# Side-chain swaps in an antibody Fv designed against a DUF370 domain-containing protein

The binder, an antibody Fv, covered a surface of strands and adjoining loops on a DUF370 domain-containing protein, where nonpolar side chains lay among polar and charged ones. Every structure and outcome below came from a predictive model, and binding was never measured.

Target: MSLRIPKERKQVLIYTKNHRIEGEIYLVADSKVADELNVRAREFIAVTNAQIYSTHGDTLLHTSDFVTVSKHAIEVLIEQDVSAE

Starting Fv: VH: DVQLQESGPSLVKPSQTLSLTCSVTGDSIRRSSNSWIRKFPGNRLEYMGYVSPWGTLNYNPSLKSRISITRDTSKNQYYLDLNSVTTEDTATYYCANYNHKYWGQGTLVTVSA VL: DIVLTQSPATLSVTPGNSVSLSCRASQSVLSSLHWYQQKSHESPRLLIKAASTLLSGIPSRFSGSGSGTDFTLSINSVETEDFGMYFCQQLGSGPFTFGGGTKLEIK

The predicted pose of the binder on its target:
């Protein structure tokens, strides 16, 4: 009954209009971030171990173990290309 | 498991640059922020700075003019350079990652003429 | 910089009794506060992250509570291996400052 779908922790860099967010998301293994963002039932994504900076510099505004980010606020999301080790 | 190990000189003369290496095994340094923390005599801890997985640097403002944190991902190492040291920089230096979940064993650096 | 004030500076306790250690921040850090234990000649050991999340491998007699500016580390039924220094650290705003520590010692 309980099916375990493998998930991977990925480092991401997110730009919104006024913020740059560095942190982690969990994705199903081998899935693309775009597929997870296109799930209409979830309007927010969870970013863990997050650092929030102003968009135009490296001023650290806040850090948090967990933040919720509106998918509609994301202008660009970059995932780190890190081979599994 | 992730392991960190500090290395470098144990004695540095005033006005010189203190240079330390953190060697990391068990995971890539690209997967977390990599920090330096020091502990002064008297049990006072000071956060020095980090380099993020994306190369973003964050330094303690009290050290900003003297500190440099760099990394070499091919060696899985990151580095601390602290310029123009004085005897007040005598401390045990630690490297840490994963929001300070993992720490090296620390290395005592004494600044003395 | 956010100042963290830990109290008391020294806490003497008989093993088996329970204690609470305080950390107060000069401004809100929400829940971005870590607790560490450091015994003599050892590196700091992360006990609790994000105010209340106990790390794997840490005994359940340790717990953390609080948010904003007032935080507490509780140890139920102190054991002899618990003696040492305890530090809080905020990760809400750079620089990530530490408290001055509380020494937990045998009474």
């Amino acid at each position: 009954m309980s099916l375990r779908i493998p998930k991977e922790r990925k480092q991401v860099l997110i730009y919104t209009k006024n913020h740059r967010i560095e942190g982690e998301i969990y994705l199903v293994a081998d899935s693309k971030v775009a597929d997870e963002l296109n799930v209409r039932a979830r309007e927010f994504i969870a970013v863990t171990n997050a650092q929030i900076y102003s968009t135009h510099g490296d001023t650290l505004l806040h850090t948090s173990d967990f933040v919720t980010v509106s998918k509609h606020a994301i202008e660009v999301l970059i995932e780190q290309d890190v081979s599994a080790e | 498991d992730v392991q960190l190990q500090e290395s470098g000189p144990s004695l540095v003369k005033p006005s010189q640059t203190l240079s330390l290496t953190c060697s990391v095994t068990g995971d890539s340094i690209r997967r977390s922020s990599n920090s330096w923390i020091r502990k002064f005599p008297g049990n006072r801890l000071e956060y020095m700075g980090y380099v993020s997985p994306w190369g973003t640097l964050n330094y303690n403002p009290s050290l900003k003019s003297r500190i440099s944190i760099t990394r070499d991902t091919s060696k899985n190492q990151y580095y601390l350079d602290l310029n123009s040291v004085t005897t007040e920089d005598t401390a045990t230096y630690y490297c840490a990652n994963y929001n300070h979940k993992y720490w090296g064993q620390g290395t005592l650096v004494t600044v003395s003429a | 910089d956010i100042v963290l004030t830990q109290s008391p500076a020294t806490l003497s306790v008989t093993p088996g009794n329970s204690v609470s250690l305080s950390c107060r921040a000069s401004q809100s850090v929400l829940s971005s506060l870590h607790w560490y234990q450091q015994k003599s000649h050892e590196s700091p050991r992360l006990l609790i992250k994000a105010a209340s999340t106990l790390l794997s491998g840490i005994p359940s007699r340790f717990s953390g509570s609080g948010s904003g500016t007032d935080f507490t580390l509780s140890i139920n039924s102190v054991e002899t291996e618990d003696f040492g220094m305890y530090f809080c650290q905020q990760l809400g705003s750079g620089p990530f400052t530490f408290g001055g520590g509380t020494k937990l010692e045998i009474k």

Residues were numbered sequentially along each chain. At the start, CDR-H2 lay against target Q11–L13, R20, E22, Y53 and I78–Q80, with CDR-H1 alongside, while CDR-L3 met target L60, H62 and T63. Each round modified the template, meaning the best design so far.

## 1. Light-chain L91S/G92R/G94S

Light-chain L91S/G92R/G94S left predicted binding essentially unchanged, and the template was kept. The arginine packed against and hydrogen-bonded to target H62, but CDR-L1 lost contacts with target H62 and T63, possibly cancelling that gain.

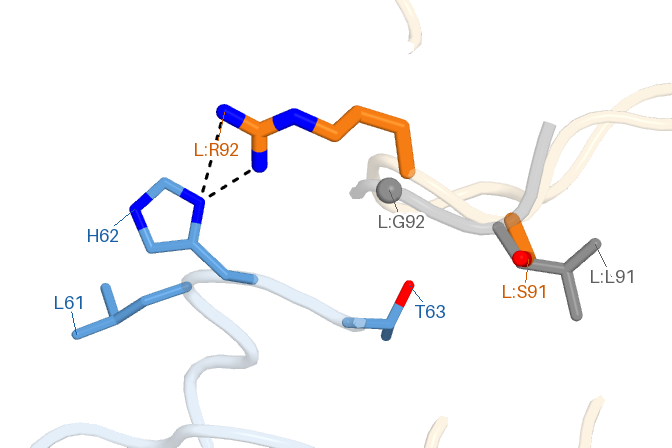
Light-chain G92R/L91S beside target L61, H62 and T63, with old side chains gray, new ones orange and target residues blue. Dashes in these pictures mark polar contacts in a single prediction; only those that persist from model to model count as bonds in the text.

## 2. Heavy-chain N58I/N99K

With heavy-chain N58I/N99K, the Fv was predicted to bind more tightly and became the template. Heavy-chain N58 had only grazed target L60, whereas isoleucine settled against target Y53, T59 and L60. The lysine preserved a hydrogen bond to target N49. Added nonpolar packing was a plausible cause, although neither swap was tested alone.

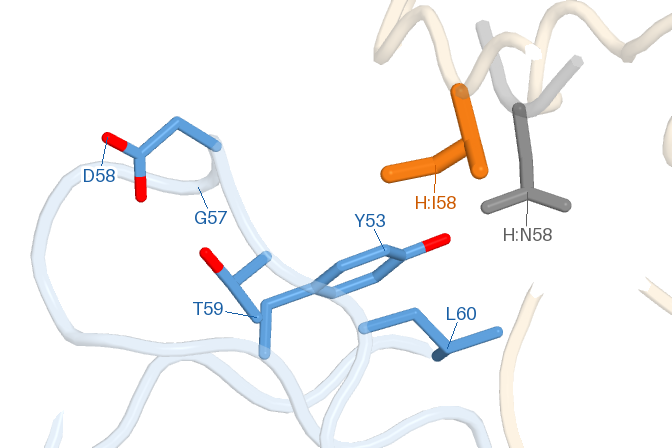
Heavy-chain N58I with target Y53 and G57–L60.

## 3. Heavy-chain S32T/W54L/K99L

Heavy-chain S32T/W54L/K99L made binding far less likely, by the model, and was discarded. No reliable complex emerged. The tryptophan had spanned target V12, L13, E22 and I78–Q80, a patch that leucine may have been too small to cover, though the other swaps could have contributed.

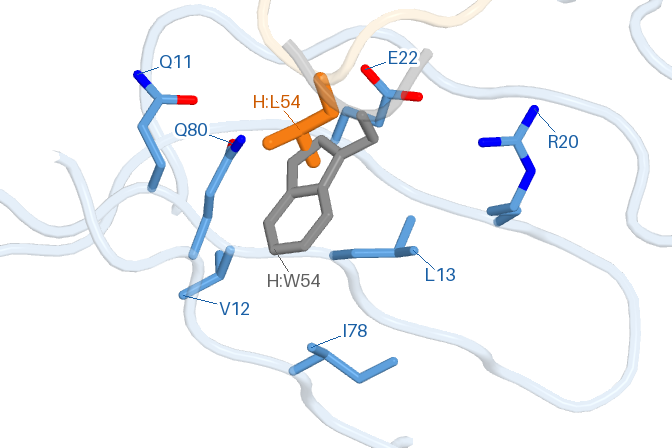
Heavy-chain W54L with target Q11–L13, E22, I78 and Q80.

## 4. Heavy-chain P53T, light-chain G92I/G94V

Weaker binding was predicted for heavy-chain P53T with light-chain G92I/G94V, so the template stood. The proline had rested on target Q11 and bonded through its backbone to target Q80, while threonine only brushed them. The valine reached target L60, but light-chain F96 lost its packing against target T63.

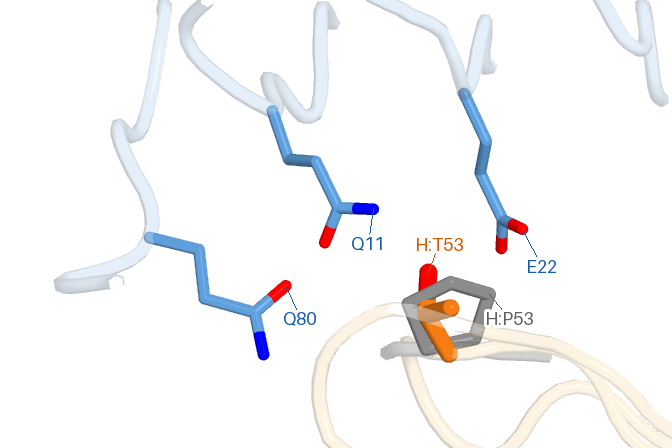
Heavy-chain P53T with target Q11, E22 and Q80.

## 5. Heavy-chain W54Q/T56W/K99V

The heavy-chain W54Q/T56W/K99V variant was much less likely to bind, by the model, and was dropped. It could not be placed with confidence. The swaps removed both the aromatic ring at heavy-chain 54 and the threonine that had hydrogen-bonded to target R20 and E22, and either loss may have mattered.

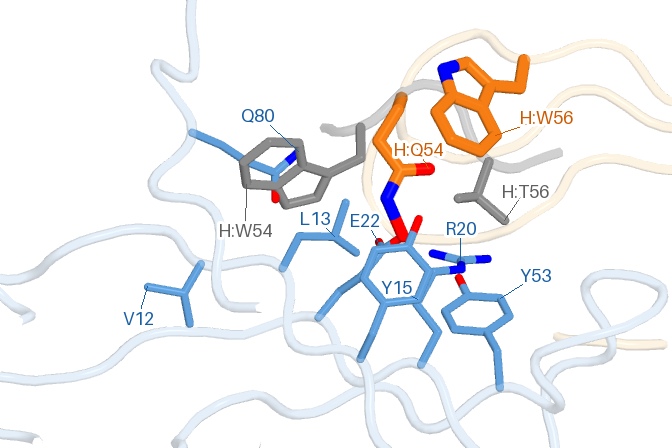
Heavy-chain W54Q/T56W with target V12, L13, R20, E22 and Y53.

## 6. Heavy-chain Y50I, light-chain S32G/G92H

Combining heavy-chain Y50I with light-chain S32G/G92H gave far weaker predicted binding, leaving the template unchanged. Isoleucine, which has no hydroxyl, lost the tyrosine's hydrogen bond to target Y53. The histidine gained packing against target H62 and a backbone bond with target T63, apparently too little to compensate.

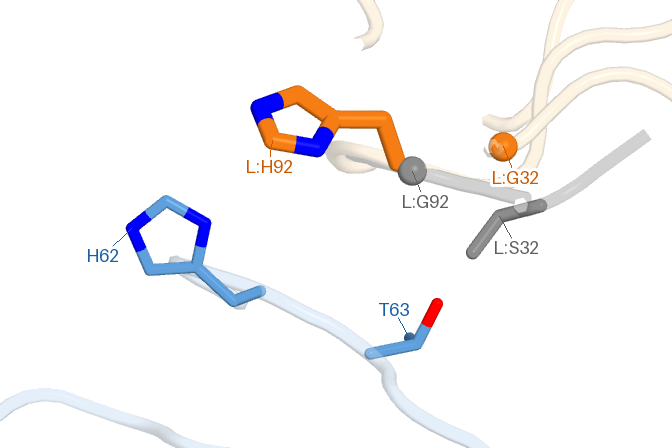
Light-chain G92H/S32G with target H62 and T63.

## 7. Heavy-chain R31L, light-chain L91Y/G92L

Heavy-chain R31L with light-chain L91Y/G92L was predicted to bind more tightly, and all three swaps were carried forward. The tyrosine kept a backbone bond to target T63 and added packing there. Light-chain L92, replacing a glycine that had made little contact, lay against target H62 and paired its backbone with target T63. Light-chain G94 gained a backbone bond with target L60. Since heavy-chain L31 remained peripheral, a closer fit of CDR-L3 seemed the likelier explanation.

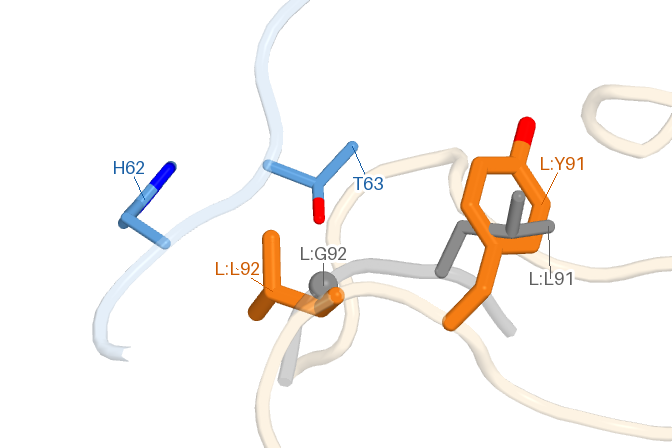
Light-chain G92L/L91Y with target H62 and T63.

## 8. Heavy-chain T56I/I58R

By the model, heavy-chain T56I/I58R was far less likely to bind, and it was set aside. Its position on the target was uncertain. Isoleucine lacked the threonine's hydroxyl for bonding to target R20 and E22, and a charged arginine may have fitted poorly against target Y53 and L60.

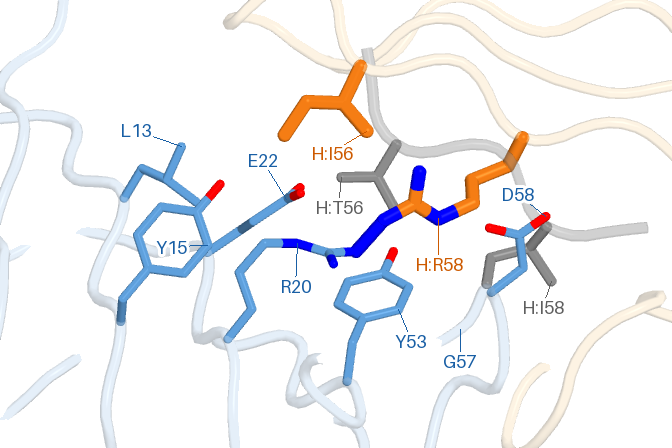
Heavy-chain I58R/T56I with target R20, E22, Y53 and D58.

## 9. Heavy-chain Y50K/L57F

Heavy-chain Y50K/L57F was predicted to bind much more weakly and was not retained. The lysine bonded to target Q51 instead of Y53, and the phenylalanine found no lasting partner. Heavy-chain I58 and light-chain G94 also lost contacts along target D58–L60, suggesting a looser hold on that loop.

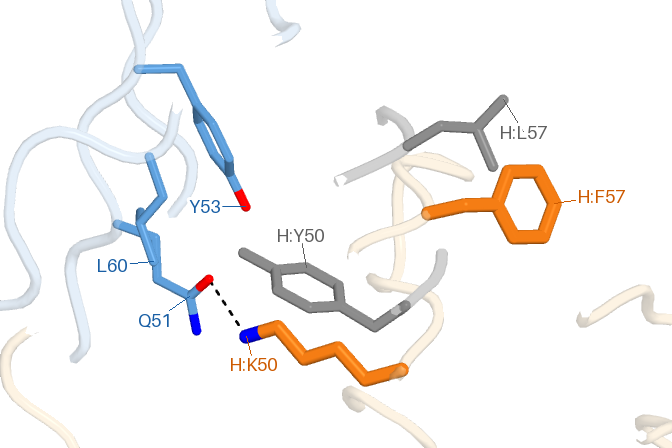
Heavy-chain Y50K/L57F with target Q51, Y53 and L60.

## 10. Heavy-chain L31D/W54S, light-chain G94F

Binding became far less likely, by the model, with heavy-chain L31D/W54S and light-chain G94F, so the template remained. No dependable arrangement was found. Serine presumably left bare much of the patch around target L13 and I78, and phenylalanine may have disturbed the backbone pairing with target L60.

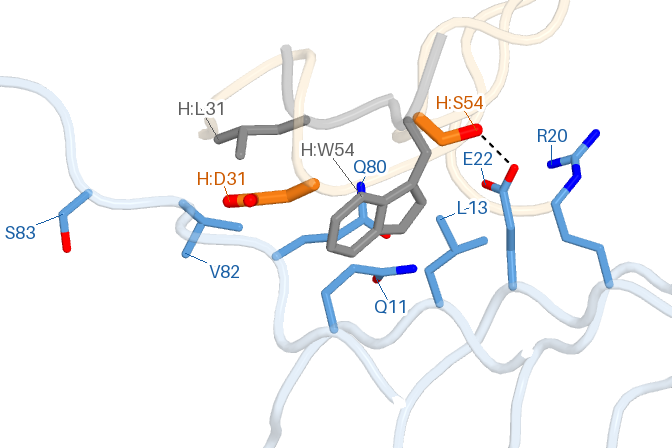
Heavy-chain W54S/L31D with target Q11, L13, E22, Q80 and S83.

## 11. Heavy-chain D27Y/I58P, light-chain Y91F

Heavy-chain D27Y/I58P with light-chain Y91F was expected to bind far more weakly and was discarded. Proline still met target Y53 but gave up the isoleucine's packing along target D58–L60. Light-chain F91 kept its backbone bond to target T63 without the packing, and heavy-chain 27 still made no steady contact.

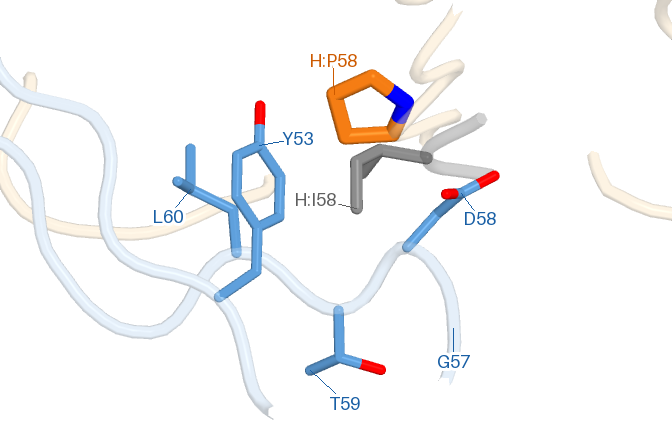
Heavy-chain I58P with target Y53 and G57–L60.

## 12. Heavy-chain S28H/L31R/W54F

Tighter binding was predicted for heavy-chain S28H/L31R/W54F, which became the template. Phenylalanine covered the same target residues as tryptophan, suggesting that a single aromatic ring sufficed. Unlike their predecessors, the histidine and the restored arginine both leaned on target V82, and the arginine's backbone bonded to target Q11. Heavy-chain R30 and P53 gained hydrogen bonds to target Q80. The benefit could not be assigned to one swap.

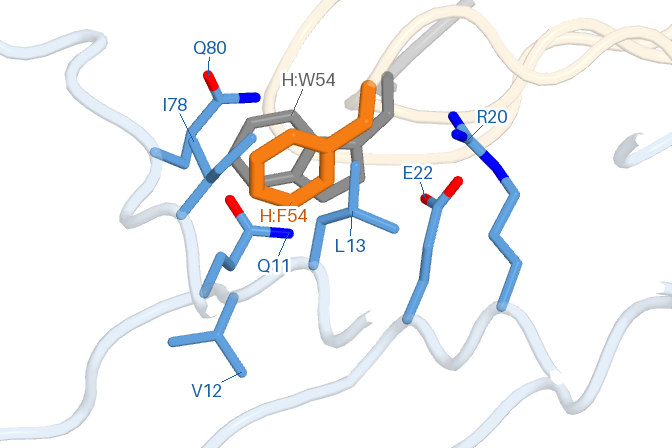
Heavy-chain W54F with target Q11–L13, E22, I78 and Q80.

## 13. Heavy-chain S52R/I58H, light-chain L92T

Heavy-chain S52R/I58H with light-chain L92T was predicted to bind more weakly and was not adopted. The arginine formed a salt bridge with target E22, and the histidine bonded to target Q51 and Y53. These polar gains were perhaps outweighed by lost packing against target D58, T59 and H62 and lost backbone pairing with target T63.

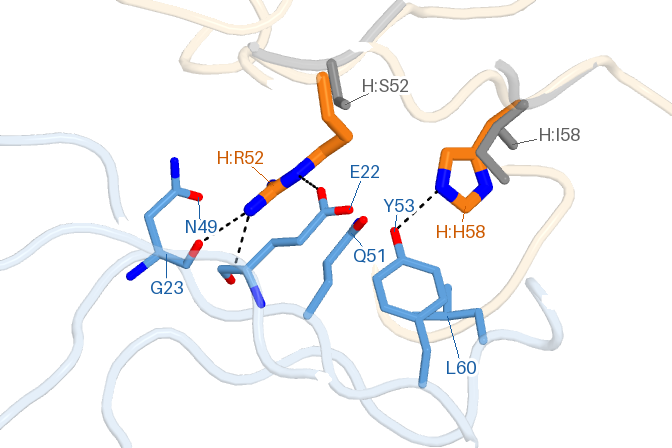
Heavy-chain I58H/S52R with target E22, N49, Q51, Y53 and L60, the old binder superposed on the new pose.

## 14. Heavy-chain K99H, light-chain L92Y/G94E

The model made binding much less likely for heavy-chain K99H with light-chain L92Y/G94E, and the template was kept. The histidine packed against target N49, and the tyrosine preserved the leucine's contacts. Glutamate touched target L60 without the glycine's backbone bond, while heavy-chain packing along target G57–T59 fell away, which may explain the decline.

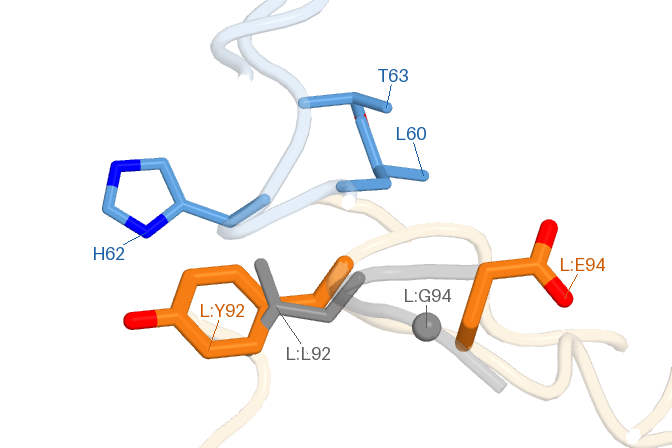
Light-chain L92Y/G94E with target L60, H62 and T63.

## 15. Heavy-chain R31K/I58L, light-chain G94I

Heavy-chain R31K/I58L with light-chain G94I bound far more weakly in the prediction and was dropped. Lysine reproduced the arginine's contacts, but heavy-chain L58 held only target L60, releasing Y53, D58 and T59. Light-chain I94 traded the backbone bond with target L60 for packing.

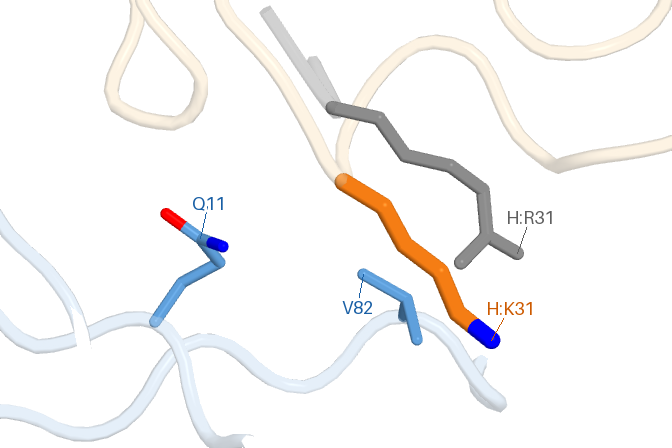
Heavy-chain R31K with target Q11 and V82.

## 16. Heavy-chain S52T/I58L, light-chain L92F

Much weaker binding was predicted for heavy-chain S52T/I58L with light-chain L92F, so the template stood. Threonine kept the hydrogen bond to target E22, and phenylalanine kept the contacts with target H62 and T63. Heavy-chain L58 again reached only target L60, suggesting that isoleucine's branching near the backbone suited this site better.

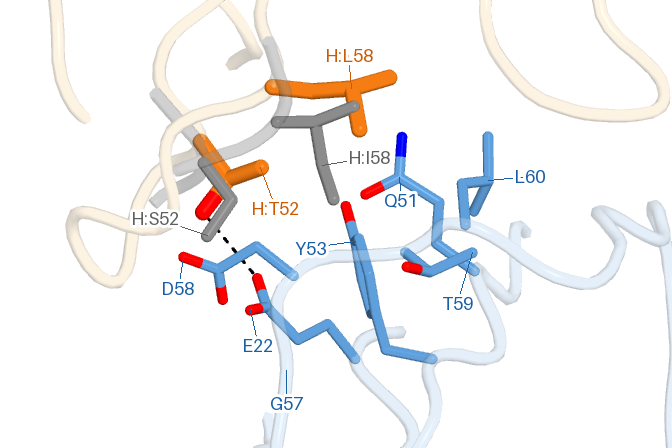
Heavy-chain I58L/S52T with target E22, Y53 and G57–L60.

## The final design and what the predictions favored

The best design came from round 12 and carried heavy-chain S28H/W54F/N58I/N99K and light-chain L91Y/G92L. It was predicted to bind far more tightly than the starting Fv, with a confidently modelled interface.

Final Fv: VH: DVQLQESGPSLVKPSQTLSLTCSVTGDHIRRSSNSWIRKFPGNRLEYMGYVSPFGTLIYNPSLKSRISITRDTSKNQYYLDLNSVTTEDTATYYCANYKHKYWGQGTLVTVSA VL: DIVLTQSPATLSVTPGNSVSLSCRASQSVLSSLHWYQQKSHESPRLLIKAASTLLSGIPSRFSGSGSGTDFTLSINSVETEDFGMYFCQQYLSGPFTFGGGTKLEIK

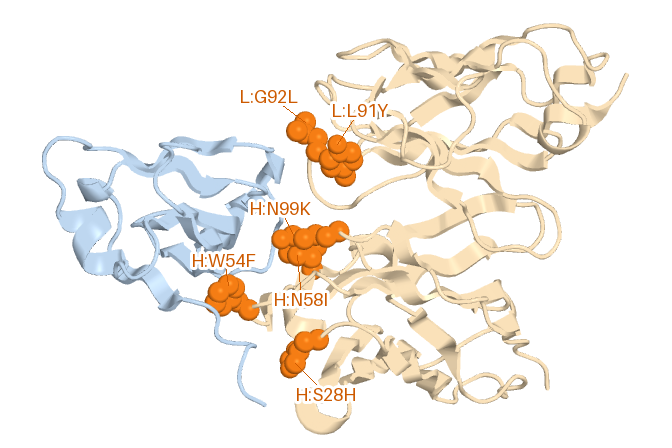
The final complex, with the target pale blue, the binder pale orange and side chains that differ from the start as orange spheres.

Because swaps always came in groups, the preferences at single positions were inferred. The predictions favored an aromatic ring at heavy-chain 54 over target Q11–L13 and I78–Q80, and isoleucine at heavy-chain 58 against target Y53 and D58–L60. Nearby, they favored keeping the hydroxyl-bearing heavy-chain Y50, S52 and T56 for hydrogen bonds to target Y53, E22 and R20, with heavy-chain H28, R30 and R31 packing around target V82. Along target L60–T63, they favored light-chain Y91, L92 and G94, which combined backbone hydrogen bonds with nonpolar packing against target H62.

The predictions disfavored designs that put a nonaromatic residue at heavy-chain 54, replaced heavy-chain Y50 or T56, exchanged heavy-chain I58 even for leucine, or placed anything larger than serine at light-chain 94.